# Substitutions in a minibinder against a fungal NAD(P)-binding protein

The surface covered by the binder consisted of a β-strand flanked by helices, with nonpolar side chains along the middle and polar or charged ones around the rim. It belonged to an NAD(P)-binding protein from the leotiomyceta fungi, and the sequence used may represent a single domain. The starting binder, 64 residues long, paired one of its own strands with the target's and laid its first helix alongside.

Target sequence: MQVLGSFFYAQLAAKQMTHQGDGGSIVMIASIAAHCAIPAQRVSIYGASKAAIKLLGKTLAVEMAPYNIRVNTLSPGFIRTQMSRQFSDIQDIFRSTPPLGRIGEREDLAMAVAYLLSKGASYTTGIDIAITGGLHNGRIDV

Starting binder: MSEDKKELVKIVEKLLEIAFDGKIPGNKSPESFYKIDNKTFKLTIYKDISSDDILVFKMKEIDN

Here is the predicted structure of the unmutated complex.
Amino acid sequence: MQVLGSFFYAQLAAKQMTHQGDGGSIVMIASIAAHCAIPAQRVSIYGASKAAIKLLGKTLAVEMAPYNIRVNTLSPGFIRTQMSRQFSDIQDIFRSTPPLGRIGEREDLAMAVAYLLSKGASYTTGIDIAITGGLHNGRIDV
Amino acid sequence: MSEDKKELVKIVEKLLEIAFDGKIPGNKSPESFYKIDNKTFKLTIYKDISSDDILVFKMKEIDN
């Protein structure tokens, strides 16, 4: 299971920051495009990985707070990649399933990541921002 | 949005493009520098070579 490997890398990044001092901000993005590129793997696998990464982020946020290190997560829905553009059937599913009626773009994620990294988010730690076009609460059955 | 805040968003967009299209070098983590209010911040992105579960952005202030 890849969640444990990802936990190790996030802990290494956080530990490196504690050695360097001066605090900082960590943003973890769960369930990047690989799960969405395999049509046979469904929302349940994506949801389980997302839940594990959210819990990891909350746990690290508490552990790292004494070091002035904020830890937050971002839960993307379907995001367009070069690989997803090659598969028109997958692209149609990505367009029709989210409540907002479109696939997400990398630009849809960027401002949230920048906010969480910035000092504008200085009181924000241990949260998840879902950027899914509404998919995390439901889907359009058509 | 200020010019400095727009620059951070653009840096993040570029790093997301690199990460989502699999262009992160295997033995290096891309770095970018971001300046605001006479402070410099280093922004680093980490992705496992297996490209599976997590993309990690790390940002911290660095000394001049």

All structures and outcomes here were computed, with nothing measured in a laboratory. Each design was made from and compared with the reference, the best design up to that point. Substitutions always refer to the binder.

## Design 1: Glu13→Met/Leu16→Ala/Ser50→Phe

In the binder's helix, Glu13 lay against target Ala110 and the like-charged Glu107, while Leu16 packed on target Leu109 and Ala110. Ser50, in a loop, grazed target Gln2.

The combination was computed to be unfavorable and was dropped. Met13 kept both neighbors and Phe50 reached target Gly5, but Ala16 made no steady contact, and the helix lost contacts with target Arg106 and Thr81. Losing leucine's nonpolar bulk probably outweighed any relief of charge repulsion.

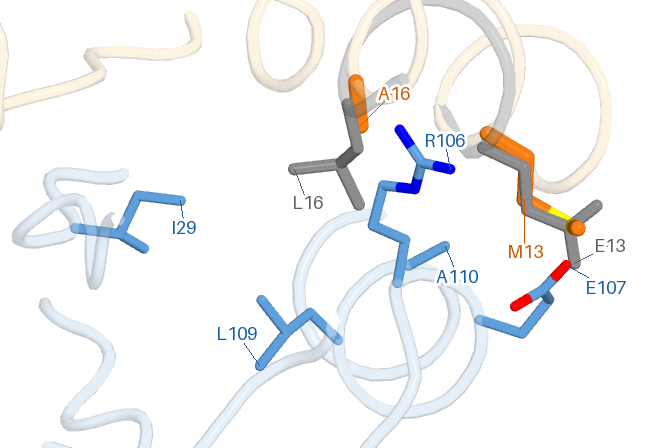
Glu13→Met and Leu16→Ala near target Arg106, Glu107, Leu109 and Ala110, with old side chains gray, new ones orange and target residues blue. Only one of the repeated predictions is pictured each time, with dashes for its possible hydrogen bonds; the discussion ignores those that don't recur across predictions.

## Design 2: Asp52→Gln/Met59→Thr/Asp63→His

Loop residue Asp52 hydrogen-bonded to target Gln2. Met59, on the pairing strand, made a backbone hydrogen bond with target Ser25 and packed on Leu117. Asp63 sat near the target's like-charged Asp22.

The modelled interaction was essentially unchanged, so the reference stayed. Gln52 had no steady partner and His63 only brushed target Asp22, while Thr59 preserved methionine's contacts and also packed on target Ser25. The hydrogen bond from position 52 appeared dispensable.

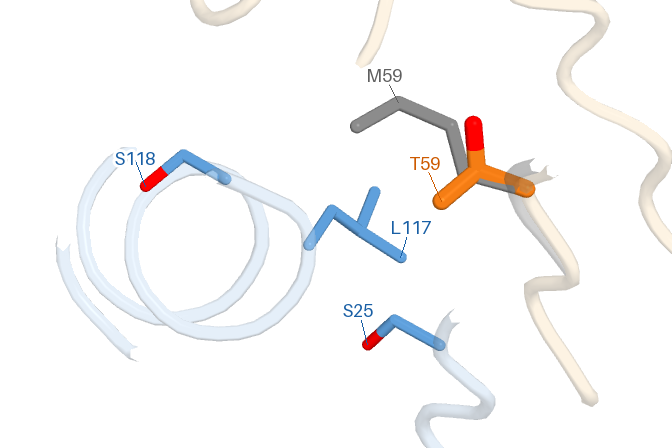
Met59→Thr beside target Ser25, Leu117 and Ser118.

## Design 3: Leu16→Gly/Asp52→Ile/Lys58→Glu

Leu16 rested on target Leu109 and Ala110, and Asp52 bonded to target Gln2. Strand residue Lys58 hydrogen-bonded to target Gln16 and packed on Met17.

The modelled interaction became far weaker, with no reliable placement of the binder, and the design was discarded. Glycine removes a packing side chain and tends to destabilize helices, making it a plausible cause, although the charge reversal at 58 or the isoleucine may have contributed.

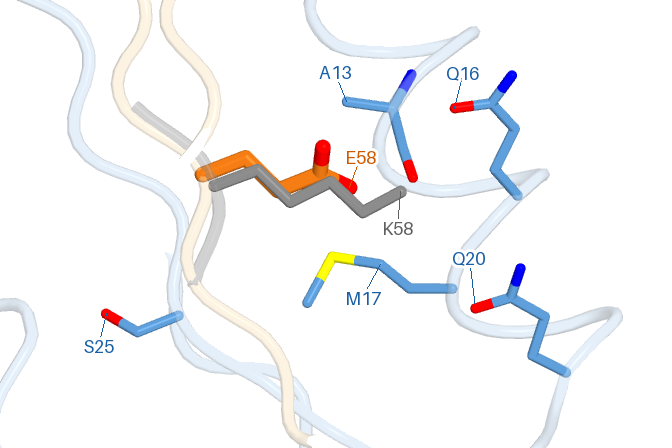
Lys58→Glu with target Ala13, Gln16, Met17 and Gln20.

## Design 4: Lys39→Tyr/Asp52→Gly/Met59→Ile

Lys39, on the binder's second strand, was close to another positive charge, target Lys119. Asp52 contacted target Gln2, and Met59 contacted target Ser25 and Leu117.

These substitutions were computed to be unfavorable and were not kept. Neither Tyr39 nor Gly52 held a steady contact, though Ile59 retained both partners. The binder shifted, separating its Glu13 from target Glu107 and its Leu43 from target Leu117. The contacts did not reveal which substitution moved it.

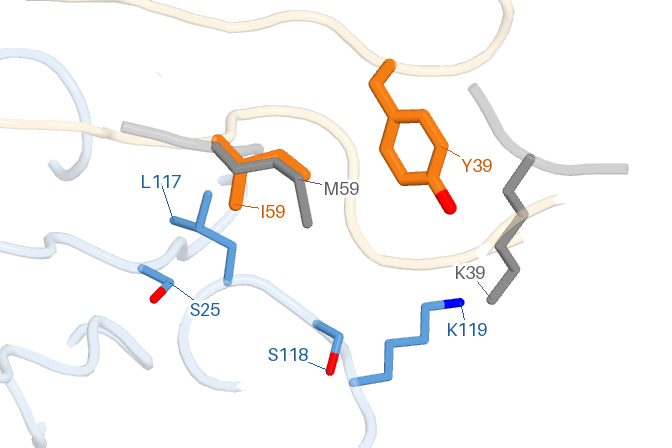
Met59→Ile and Lys39→Tyr near target Ser25, Leu117 and Lys119.

## Design 5: Leu55→Ala/Phe57→Leu/Met59→Leu

These three residues made backbone hydrogen bonds with target Ile29, Val27 and Ser25, respectively. Leu55 also packed on target Ile29 and Ile32, Phe57 on target Ile29, Val113 and Leu117, and Met59 on target Leu117.

The modelled interaction weakened, leaving the reference in place. All three backbone bonds survived and Leu59 still touched target Leu117, but Ala55 lost its packing and Leu57 packed only on target Ile29. Shrinking two neighboring side chains at once, especially down to alanine at 55, may have left too little nonpolar cover.

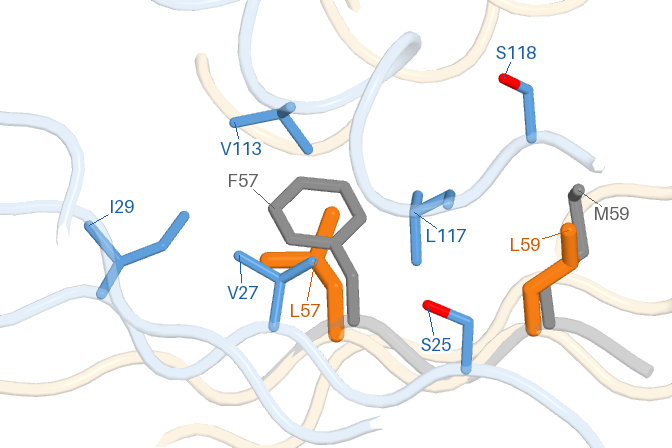
Phe57→Leu and Met59→Leu with target Ser25, Val27, Ile29, Val113 and Leu117.

## Design 6: Phe20→Leu/Asp21→Asn/Asp52→Pro

Near the end of the helix, Phe20 packed among target Ile32, Ile79, Thr81, Arg106 and Leu109. Asp21 touched target Gln82, and Asp52 bonded to target Gln2.

The computed effect was neutral, and the design was not adopted. Leu20 kept target Ile32, Thr81 and Arg106, Asn21 kept target Gln82, and Pro52 made only glancing contacts. Binder Val9 gained target Ala110. Position 20 apparently did not require an aromatic ring.

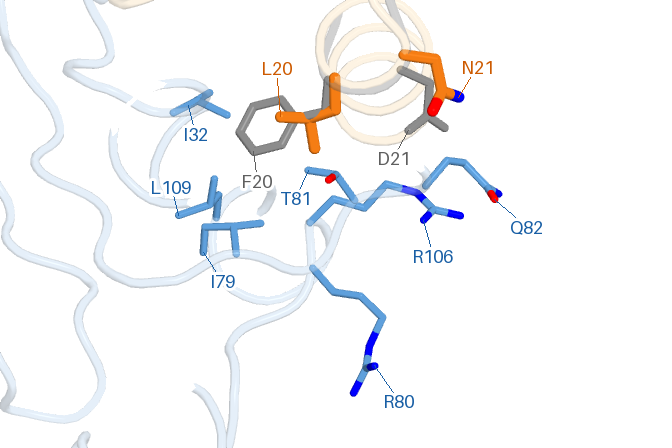
Phe20→Leu and Asp21→Asn near target Ile32, Thr81, Gln82 and Arg106.

## Design 7: Leu16→Gly/Phe57→His/Asp63→Asn

Leu16 covered target Leu109 and Ala110, Phe57 covered target Ile29, Val113 and Leu117, and Asp63 lay near target Asp22.

This set was computed to be strongly unfavorable and was rejected. No dependable binding arrangement emerged. The likely reason was that both helix and strand lost nonpolar packing, with glycine offering no side chain and histidine bringing polar atoms to a greasy surface.

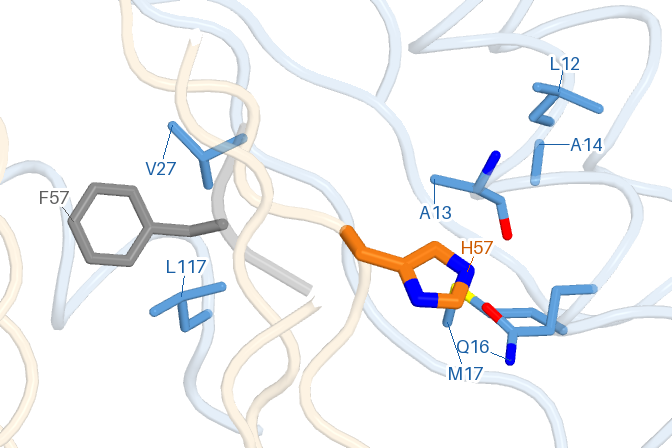
Phe57→His, laid onto the reference pose, with target Ala13, Met17, Val27 and Leu117.

## Design 8: Ser51→Arg/Phe57→Glu

Ser51, in the loop before the pairing strand, had no steady partner. Phe57 bonded through its backbone to target Val27 and packed on Ile29, Val113 and Leu117.

A weaker modelled interaction resulted, and the reference was retained. Arg51 reached target Met1, Gln2 and Gly5, while Glu57 lay against target Ala13 and Met17. The strand pairing slipped, with binder Ile54 now bonding to target Ile29 and binder Asp53 losing target Ser31. The cost of burying a carboxylate in a nonpolar patch probably drove the rearrangement.

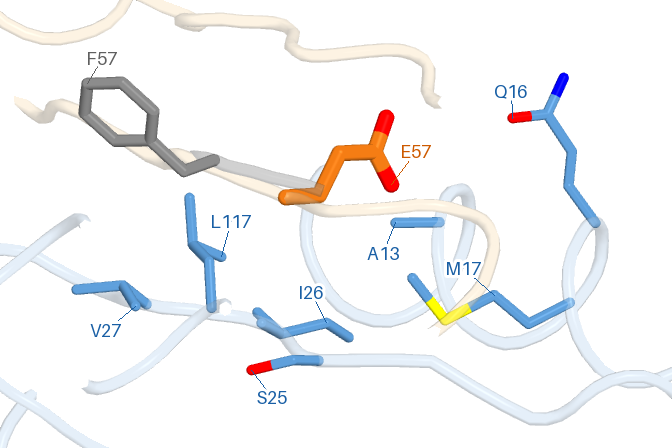
Phe57→Glu with target Ala13, Met17, Val27 and Leu117.

## Design 9: Leu8→Ser/Glu13→Gln/Phe20→Met

Along the helix, Leu8 packed on target Ala114, Glu13 on target Glu107 and Ala110, and Phe20 in the hollow around target Ile32 and Thr81.

The modelled interaction weakened sharply, and the design was set aside. With the binder's position uncertain, no new contacts could be assigned. A small polar serine at 8 may have undermined both the interface and the binder's own core, but its effect was not isolated.

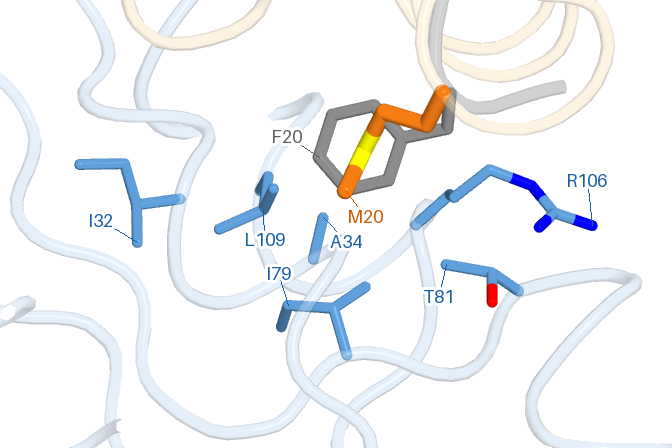
Phe20→Met among target Ile32, Ile79, Thr81, Arg106 and Leu109.

## Design 10: Asp53→Ser/Ile54→Val/Phe57→Lys

Asp53 made a backbone hydrogen bond with target Ser31, and Ile54 packed on target Ser6 and Ile53. Phe57 occupied the patch formed by target Ile29, Val113 and Leu117.

The computed result was unfavorable, so none of these was carried forward. Ser53 hydrogen-bonded to target Ser6, and Val54 took over the backbone bond to target Ile29 from binder Leu55. Lys57 lay on target Ala13 and Met17 and bonded to Gln16. The slippage resembled that with glutamate, suggesting that the patch disfavored either charge.

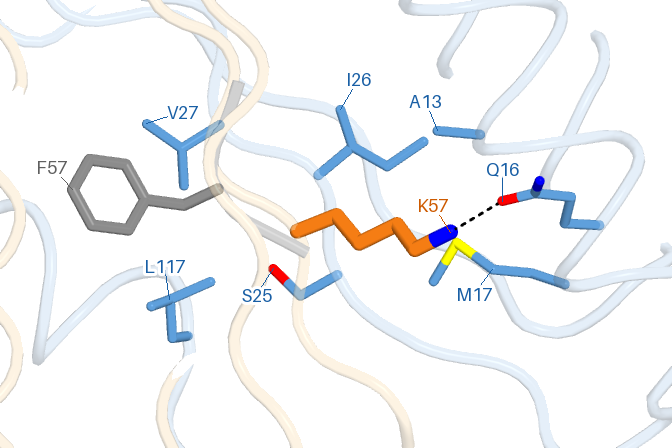
Phe57→Lys with target Ala13, Gln16, Met17 and Val27.

## Design 11: Phe20→Asn/Leu55→Phe/Met59→Ile

Phe20 and Leu55 both packed on target Ile32, with Leu55 also contacting target Ile29. Met59 lay against target Ser25 and Leu117.

The trio was computed to be highly unfavorable and was abandoned. The complex could not be modelled with confidence. A polar amide at 20 and a bulkier ring at 55 may together have spoiled the packing around target Ile32.

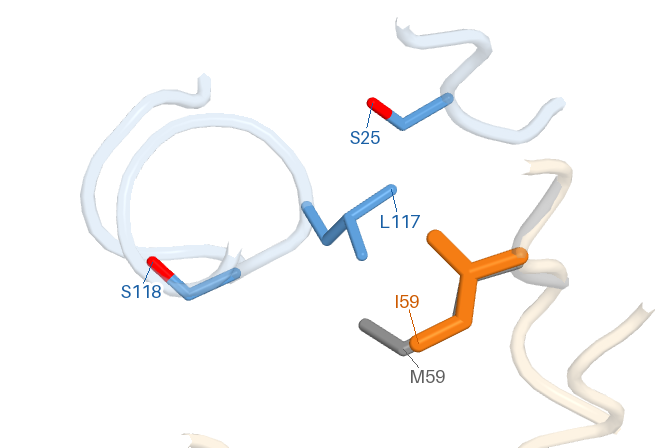
Met59→Ile near target Ser25, Leu117 and Ser118.

## Design 12: Leu8→Phe/Glu17→Asp/Leu43→His

Helix residues Leu8 and Glu17 touched target Ala114 and Arg106, respectively. Leu43, on the second strand, packed on target Leu117.

The modelled interaction was much weaker, and the reference stood. No trustworthy pose was available to explain why. Phenylalanine may have crowded position 8, histidine may have suited target Leu117 poorly, and aspartate offered less reach than glutamate.

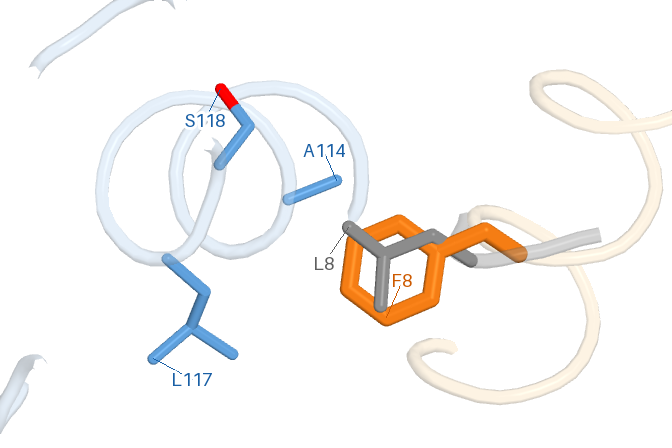
Leu8→Phe with target Ala114, Leu117 and Ser118.

## Design 13: Glu13→Asp/Phe20→Ile

Glu13 lay on target Ala110 and close to the negative charge of target Glu107. Phe20 spanned target Ile32, Ile79, Thr81, Arg106 and Leu109.

The pair was computed to be favorable, and this design became the reference. Asp13 formed a salt bridge and a backbone hydrogen bond with target Arg106, while Ile20 packed only on target Ile32 and Thr81. Binder Leu8 gained target Ser118, and binder Val9 gained target Ala110 and Ala114. Exchanging repulsion for attraction probably helped, and the smaller residue at 20 may have let the helix settle closer.

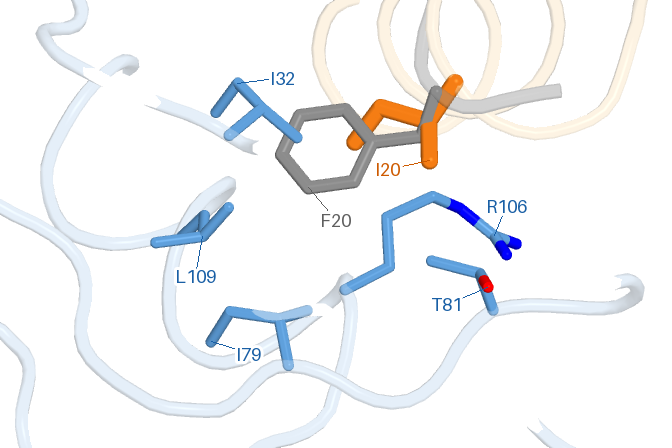
Phe20→Ile with target Ile32, Ile79, Thr81, Arg106 and Leu109.

## Design 14: Ile49→Pro/Ser51→Asp/Phe57→Leu

In the loop, Ile49 had no steady contact and Ser51 skimmed target Gln2 and Ser6. Phe57 still bonded to target Val27 and packed on Ile29, Val113 and Leu117.

The modelled interaction grew stronger, and all three substitutions passed into the reference. Pro49 had no steady partner, but Asp51 packed on target Gln2 and hydrogen-bonded to Ser6. Leu57 kept target Val27 and Ile29. Binder Ile54 gained target Val3 and binder Val56 gained target Tyr9, while binder Lys58 lost target Met17.

A stiffer, better-anchored loop may explain the gain. Leu57 had also appeared in design 5, so it seemed acceptable here, with Leu55 intact, without being demonstrably helpful.

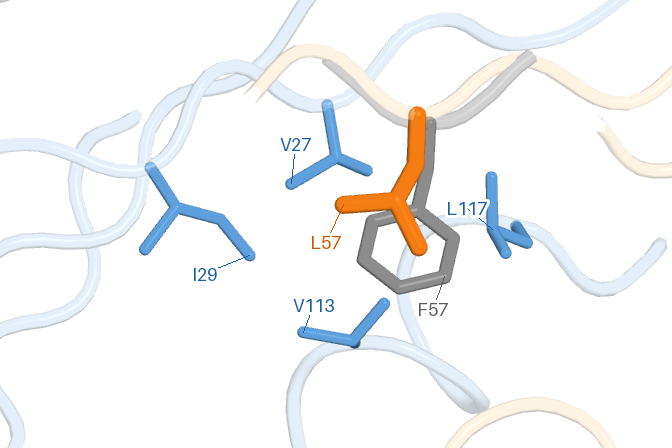
Phe57→Leu beside target Val27, Ile29, Val113 and Leu117.

## Design 15: Leu16→Tyr/Asp53→Glu/Leu57→Ile

Leu16 now packed on target Arg106, Leu109 and Ala110. Asp53 and Leu57 made backbone bonds with target Ser31 and Val27, respectively, and Leu57 also touched target Ile29.

These changes were computed to be very unfavorable and were discarded. The binder had no convincing placement. Tyrosine was plausibly too large for position 16, which, together with the alanine and glycine designs, suggested a site fitted to leucine's size. Other substitutions accompanied each of these, however.

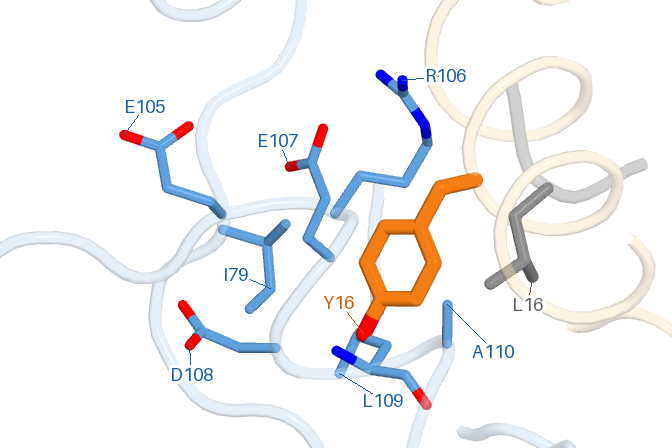
Leu16→Tyr, laid onto the reference pose, near target Arg106, Leu109 and Ala110.

## Design 16: Lys5→Met/Tyr46→Phe/Ile54→Thr

Lys5, early in the helix, had no steady target contact. Tyr46, on the second strand, packed on target Tyr9, and loop residue Ile54 packed on target Val3, Ser6 and Ile53.

The modelled interaction strengthened, making this the new reference. Met5 packed on target Ala114 and Ser118, and Phe46 stayed on target Tyr9. Thr54 kept target Ser6 and Ile53 and added a backbone hydrogen bond to Ser6. Target Ala110 lost binder Val9 but gained binder Asp13. The longer nonpolar face of the helix and the added hydrogen bond were both plausible contributors.

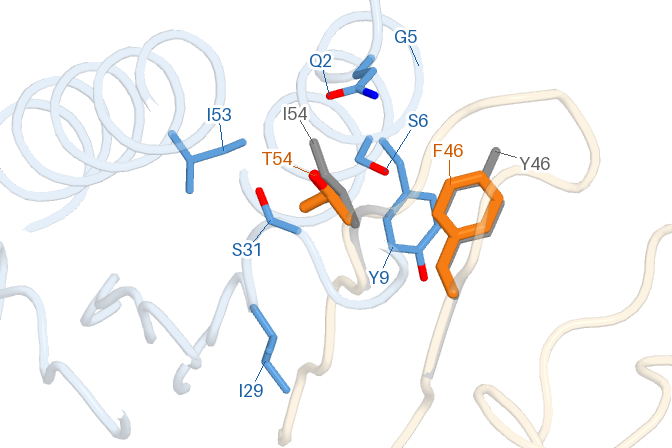
Ile54→Thr and Tyr46→Phe near target Ser6, Tyr9 and Ile53.

## The resulting binder

Design 16 was the best overall, combining its own substitutions with those of designs 13 and 14. Its interface was confidently modelled, and its predicted interaction was far stronger than that of the starting binder.

Final binder: MSEDMKELVKIVDKLLEIAIDGKIPGNKSPESFYKIDNKTFKLTIFKDPSDDDTLVLKMKEIDN

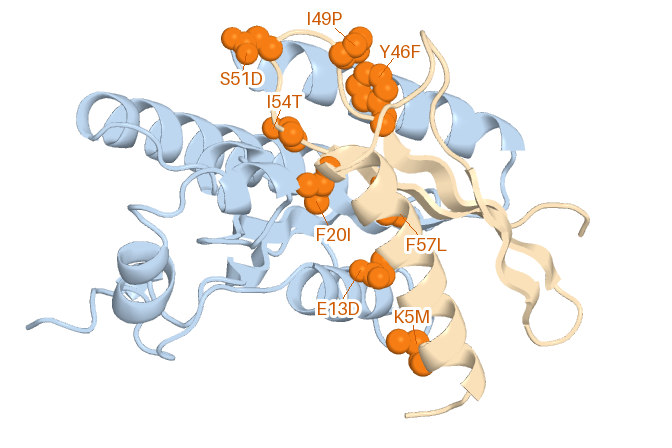
The whole final complex, with the target pale blue, the binder pale orange and side chains differing from the start as orange spheres.

## What the predictions favored

Because substitutions came in groups, the preferences at individual positions remained inferences. The predictions favored a binder strand paired through the backbone at positions 55, 57 and 59 with target Ile29, Val27 and Ser25. Leucine suited 55, leucine or phenylalanine suited 57, and methionine or threonine suited 59. Nearby, Phe46 and Val56 covered target Tyr9, and Thr54 bonded to target Ser6. Asp51 was also retained, although its contacts did not persist in the final model.

On the helix, the predictions favored medium-sized nonpolar side chains, with Met5, Leu8, Val9, Val12 and Leu16 along the target surface from Leu109 to Ser118, and Ile20 against target Ile32 and Thr81. Aspartate at 13 complemented target Arg106. Positions 52 and 63 appeared to matter little.

The features to avoid were those found in designs predicted to bind more weakly: a charge or histidine at 57, a polar residue or methionine at 20, and markedly smaller or bulkier replacements for the leucines at 8, 16 and 55.